# Mutating a minibinder against a ferredoxin family protein

Our target was a ferredoxin family protein from Acidobacteriota.

Target sequence: MTESEIVRDGFPWFPTIDYDVCISDLDCVNFCPHEVFEWDKDTGRPLVARPDNCVPGCDSCAQLCHEKAISFPSKEEFRQAMRRLRAEARNASPSPGIS

Starting binder: SSVYEEMEAIREIAKKYPAISERAERLLREMERAVREGDAKEFMRAAEELFAISLLHLPDEDMDEVMDRFNRMFNEFFRMLLANQ

This is the structural model for those sequences.
Amino acid sequence: MTESEIVRDGFPWFPTIDYDVCISDLDCVNFCPHEVFEWDKDTGRPLVARPDNCVPGCDSCAQLCHEKAISFPSKEEFRQAMRRLRAEARNASPSPGIS
Amino acid sequence: SSVYEEMEAIREIAKKYPAISERAERLLREMERAVREGDAKEFMRAAEELFAISLLHLPDEDMDEVMDRFNRMFNEFFRMLLANQ
Repeated sequence: MTESEIVRDGFPWFPTIDYDVCISDLDCVNFCPHEVFEWDKDTGRPLVARPDNCVPGCDSCAQLCHEKAISFPSKEEFRQAMRRLRAEARNASPSPGIS
Repeated sequence: SSVYEEMEAIREIAKKYPAISERAERLLREMERAVREGDAKEFMRAAEELFAISLLHLPDEDMDEVMDRFNRMFNEFFRMLLANQ
């Protein structure tokens, strides 16, 4: 696995949509350059279709959402996931290229 | 702060670690070009790779700072893109 694949696979960073607040506009679908969101014609709502495409540390879609319908993991959750992944990577790959 | 200031701070951290410094410098140059061109897809691709090598190779203290720098960097980048629309 590449380093990016290891992090993406083991580091849970992706948006969650609060559909009680969401007005089902297309801003998030049109904004994200990594196509994390998709328009669902059947429900008329945006979907988090490709959560693994979300780049860790990026929450710009949440900053742009004036309804505040999009949330990301808390800083503490992010820090805990970071520590877990780093510990697993150090134990699982003693070979050169990881220090 | 600006996108460039955040990238510079990440560069200074990465320079301390010979195991990643050349890779980090290459990725930061790609990100700088993507900023100049307004190429969000390329910016995010290079940023994801830079985050991964940082997470796997930096000590916890420096990675804590890098996490904050990445978040600000993304927000500054997209603010700049939208301001230019």

Every structure and outcome here was computed, and none was confirmed by experiment.

## 1. Positions 56 and 57

We began in the binder's third helix, with L to Y at position 56 and H to L at position 57. L56 had rested against target E3 and V7, and H57 had hydrogen-bonded to E3.

The predicted potency was about the same, and a tie left the starting design as the running best. Y56 reached target I6, V7 and A89, while L57 lost its hold. New contacts elsewhere, including a salt bridge to target R83, may have compensated.

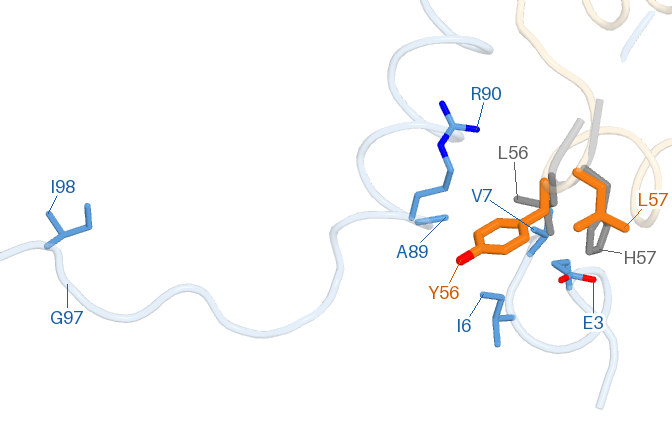
L to Y at 56 and H to L at 57 near target E3, I6, V7 and A89, with old side chains gray, new ones orange and target residues blue. Here and below, any dashes link polar atoms that lie close in one sampled model; the text follows the consensus of the predictions, so the two can differ.

## 2. Positions 48 and 52

Next came E to D at position 48 and A to T at position 52. Binder E48 had formed a salt bridge with target R8 and touched V55, while A52 had met E3, S4 and V7.

The variant was predicted to match the running best. The shorter D48 kept V55 but lost R8, and T52 lost S4. The bridge looked dispensable.

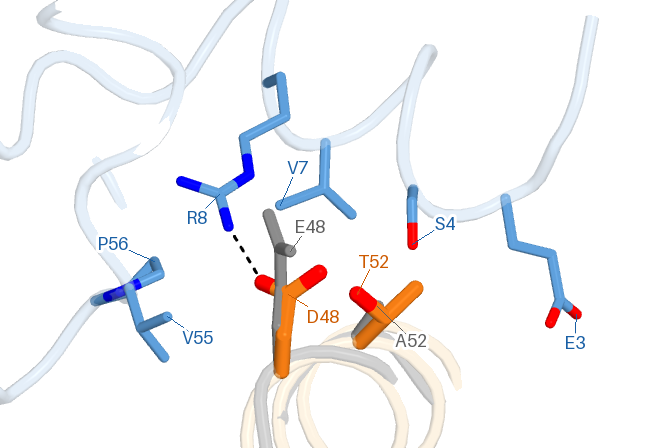
E to D at 48 and A to T at 52, with target E3, S4, V7, R8 and V55.

## 3. Position 23

In the binder's second helix, R to Q at position 23 replaced a salt-bridge partner of target E3.

In the model, the target was held about as tightly. Neutral Q23 made no lasting contact, so this charge pair probably contributed little.

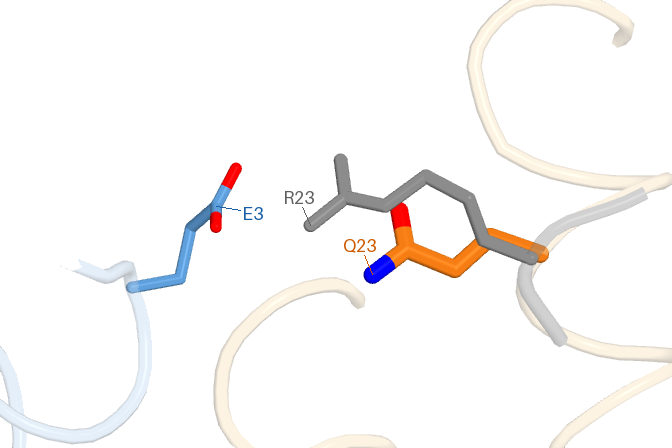
R to Q at 23, with target E3.

## 4. Position 57

H to N at position 57 revisited the binder histidine that hydrogen-bonded to target E3.

Predicted affinity held, although the shorter N57 did not engage the target. Apparently this bond was also expendable.

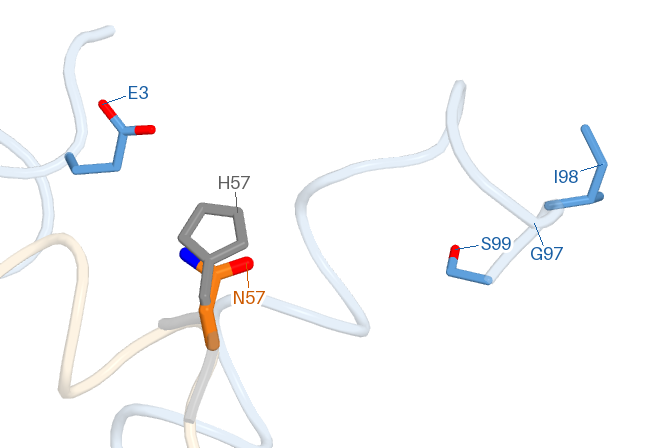
H to N at 57, with target E3 and G97 to S99.

## 5. Positions 52 and 71

This variant paired A to M at position 52 with N to F at position 71, in the binder's fourth helix. A52 had faced target E3, S4 and V7, and N71 had hydrogen-bonded to D59 and the backbone of G57.

The computed consequence for complex formation was negligible. M52 stretched to target R8 and P56, and F71 lay against W13, G57, K75 and F78. Added packing may simply have repaid the lost hydrogen bonds.

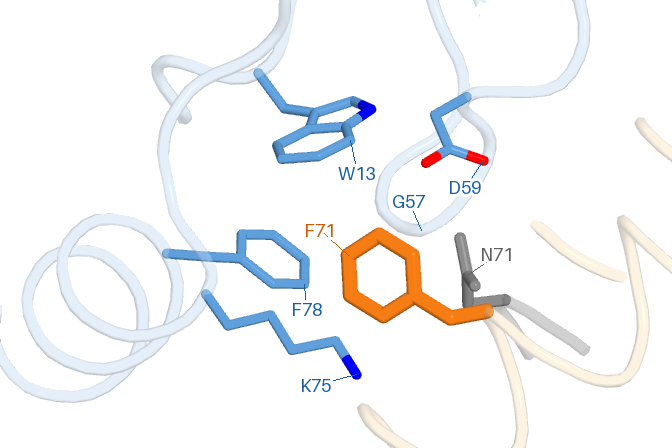
N to F at 71, with target W13, G57, D59, K75 and F78.

## 6. Position 48

E to L at position 48 changed the binder residue that paired with target R8 and touched V55.

The binder came out about equally potent in the prediction. L48 met target S4 and V55, again suggesting that the salt bridge was optional.

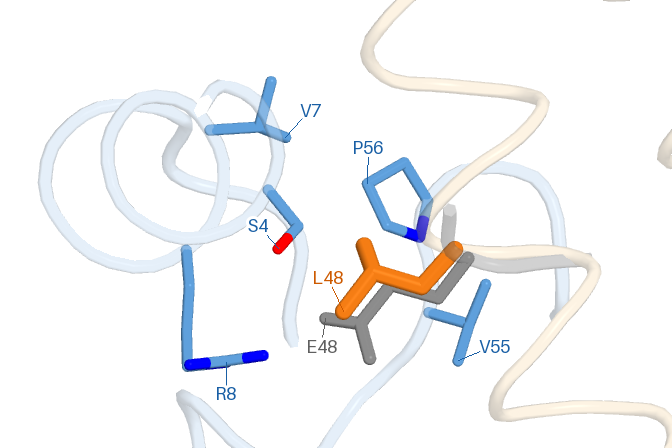
E to L at 48, with target S4, R8 and V55.

## 7. Position 49

With E to F at position 49, we turned to a third-helix binder residue that only grazed target S4.

The running best was matched in the model. F49 settled against S4, but a small polar serine probably offered the ring little to bury.

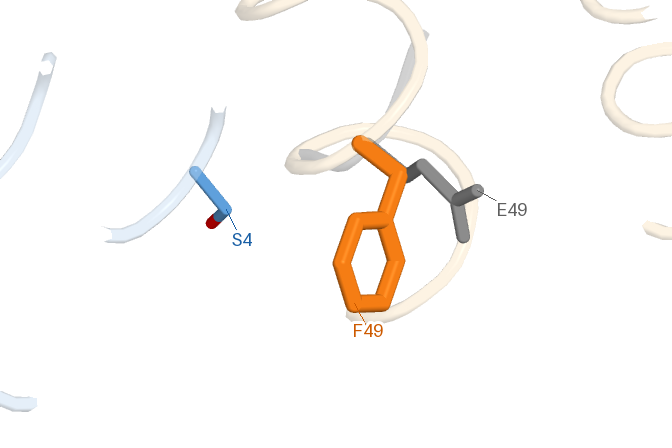
E to F at 49, with target S4.

## 8. Positions 48 and 56

E to D at position 48 returned, alongside L to M at position 56. Binder E48 had engaged target R8 and V55, and L56 had covered E3 and V7.

The expected grip on the target was about the same. D48 lost R8 and M56 lost V7, perhaps offset by binder K41 gaining a backbone hydrogen bond with target H34 and binder M44 reaching P33.

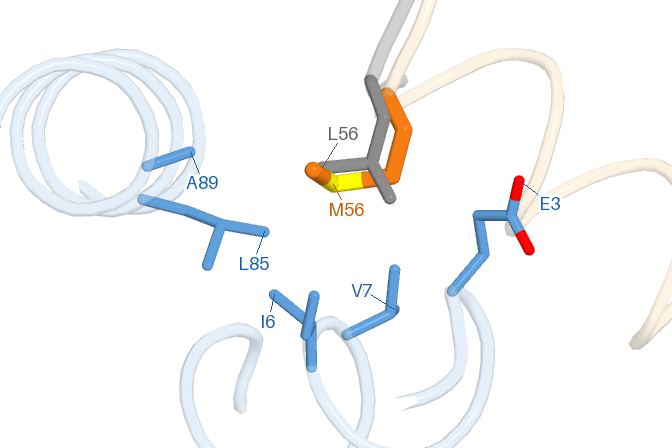
L to M at 56, with target E3, I6 and V7.

## 9. Positions 52 and 68

Here we had A to I at position 52 and D to E at position 68. Binder A52 had touched target E3, S4 and V7, and D68 had formed a salt bridge with K75.

Computed affinity barely moved. Both new residues kept those partners, which suggested room for longer side chains, although binder F51 and L55 lost some hydrophobic contact.

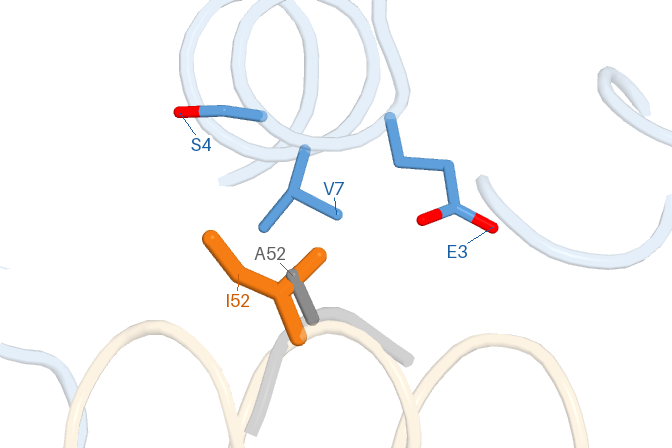
A to I at 52, with target E3, S4 and V7.

## 10. Positions 44 and 56

M to L at position 44 came with L to Q at position 56. From the binder's third helix, M44 had lain against target loop residues H34, V55 and C58, and L56 against E3 and V7.

The prediction showed no real difference in complex formation, so the starting design still stood. L44 exchanged target C58 for P33, and Q56 kept only E3. Position 44 stayed hydrophobic, which may explain the tolerance there.

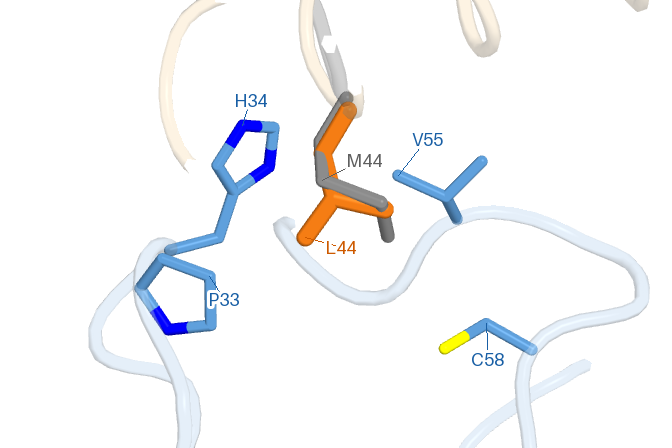
M to L at 44, with target P33, H34, V55 and C58.

## 11. Position 74

F to I at position 74 replaced a ring in the binder's fourth helix that had leaned on target V55, G57 and C58.

This mutation made the binder more potent in the prediction, and the variant became the running best. I74 touched only C58. Elsewhere, binder E48, L56 and M67 gained target S4, I6 and R79, respectively, while F51 and L55 lost some packing. The smaller side chain may have let the helices settle differently.

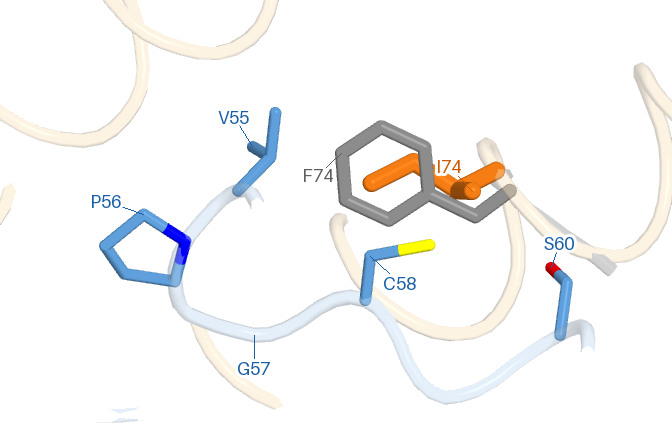
F to I at 74, with target V55 to C58 and S60.

## 12. Positions 49 and 60

On that background came E to G at position 49 and D to H at position 60. Binder E49 had brushed target S4, and D60, in the fourth helix, had formed a salt bridge with R86.

The running best remained the better predicted binder. G49 still skimmed S4, while H60 lost the bridge and only grazed target R83. Histidine may have suited those arginines poorly, or glycine may have destabilized the helix; the variant could not separate the two.

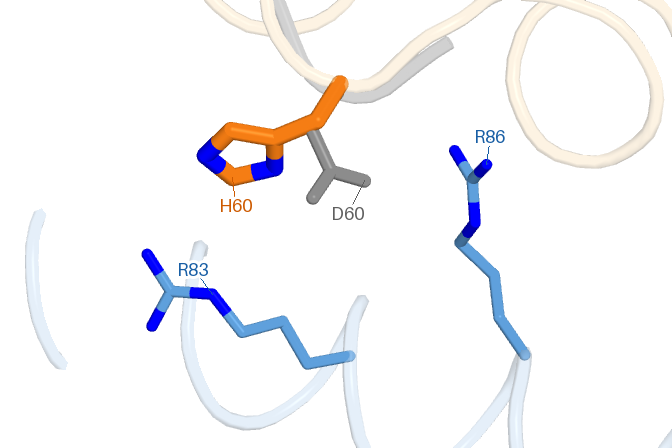
D to H at 60, with target R83 and R86.

## 13. Position 78

F to M at position 78 exchanged a fourth-helix binder ring that had sat against target F31, P33 and S60.

The target was predicted to be held more weakly, and the mutation was dropped. M78 kept the same partners, so contacts alone did not explain it. A flat, rigid ring plausibly fitted phenylalanine and proline better than a flexible chain.

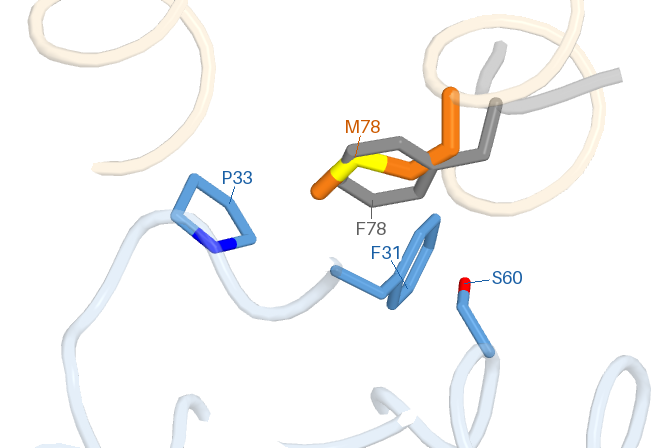
F to M at 78, with target F31, P33 and S60.

## 14. Position 66

V to A at position 66 altered a fourth-helix binder residue with no persistent target contact.

Predicted affinity increased, and the mutation joined I74 in the running best. A66 made no persistent contact either, leaving the gain unexplained by the interface. Alanine favors helices more than valine does, so the effect may have been internal.

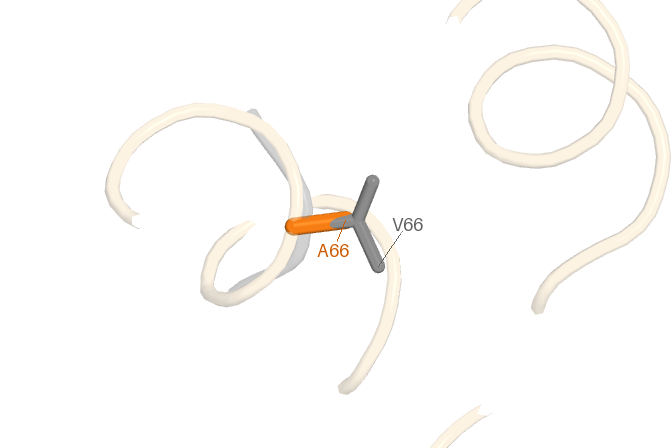
V to A at 66, with no target residue close enough to draw.

## 15. Position 63

M to Q at position 63 changed a fourth-helix binder residue that by now lay along target R79, R83 and R86.

Modelled complex formation was essentially unaffected, and the mutation was not kept. Q63 retained only R86, and binder D64 lost its salt bridge to R83. Methionine's packing there seemed replaceable.

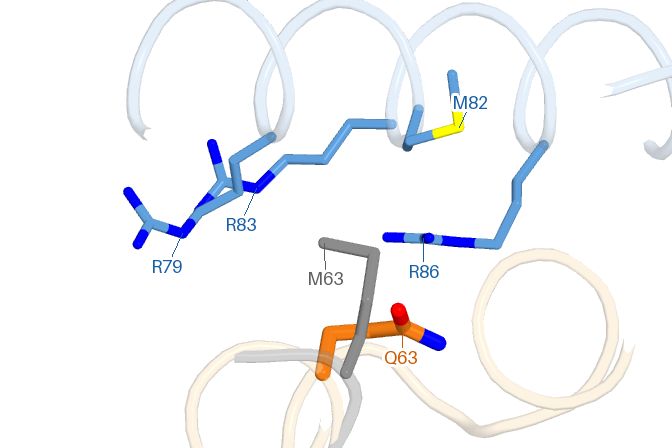
M to Q at 63, with target R79, M82, R83 and R86.

## 16. Position 78

F to M at position 78 came up again, now with A66 present. The binder's ring still met target F31, P33 and S60.

The binder was predicted to be far less potent, so phenylalanine stayed. M78 lost S60, and binder H57 lost its hydrogen bond to target E3. A preference for the ring now fitted both backgrounds.

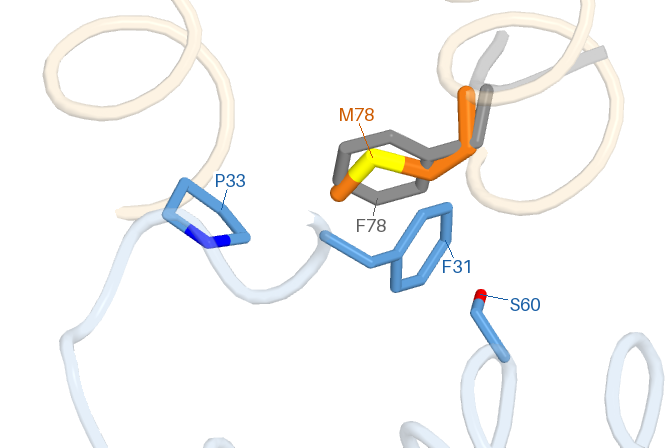
F to M at 78, with target F31, P33 and S60.

## 17. Positions 60 and 63

This variant combined D to N at position 60 with M to Q at position 63. Binder D60 had touched target R83 and formed a salt bridge with R86, while M63 had lain along R79, R83 and R86.

The running best was outperformed in the prediction, and both mutations were kept. N60 hydrogen-bonded to R86 and Q63 to R83, suggesting that amide oxygens suited these arginines. Since Q63 alone had changed little, the gain probably came from N60 or from the pairing; N60 was never tried alone.

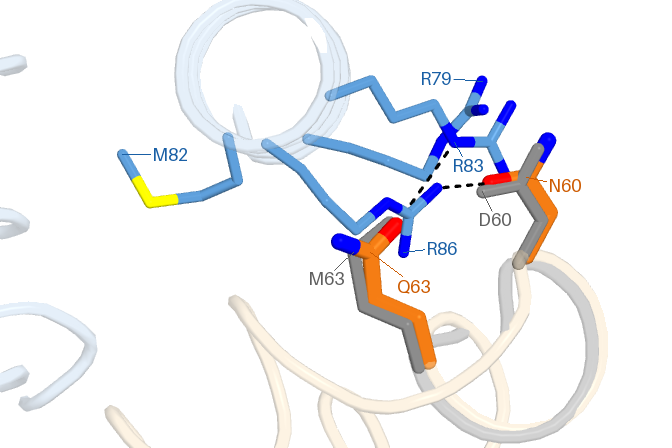
D to N at 60 and M to Q at 63, with target R79, M82, R83 and R86.

## What the target wanted

The overall best carried N60, Q63, A66 and I74. Its predicted binding was far better than the start's, with a confidently modelled interface.

Final binder: SSVYEEMEAIREIAKKYPAISERAERLLREMERAVREGDAKEFMRAAEELFAISLLHLPNEDQDEAMDRFNRMINEFFRMLLANQ

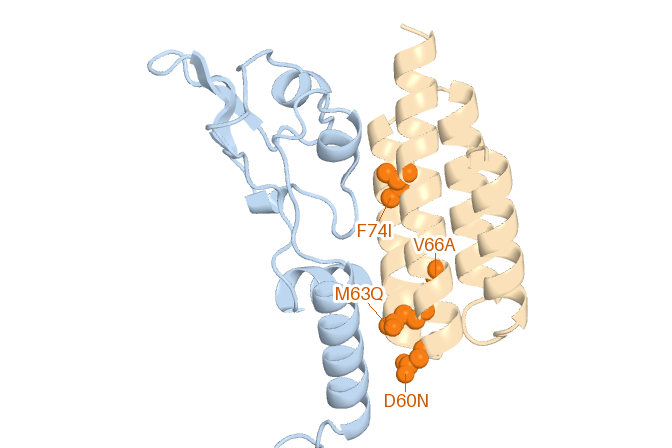
The final complex, with the target pale blue, the binder pale orange and side chains differing from the start as orange spheres.

The predictions favored a hydrophobic interface with polar partners for the target's arginines. The clearest preference was an aromatic ring at binder position 78, against target F31 and P33. Binder M44 covered the target's loops, and F51, L55 and M67 gathered around target F78, although those three were never mutated.

Facing target R83 and R86, the predictions favored amides at binder positions 60 and 63 together, with acidic D64 bridging to R79 and R83. They also preferred smaller side chains at binder positions 74 and 66: isoleucine beside target C58, and alanine away from the interface.

Binder positions 23, 48, 52, 56 and 57, facing the target's N-terminal helix, tolerated substitution without predicted gain. The changes to avoid, on these predictions, were methionine at binder position 78 and the combination of glycine at 49 with histidine at 60.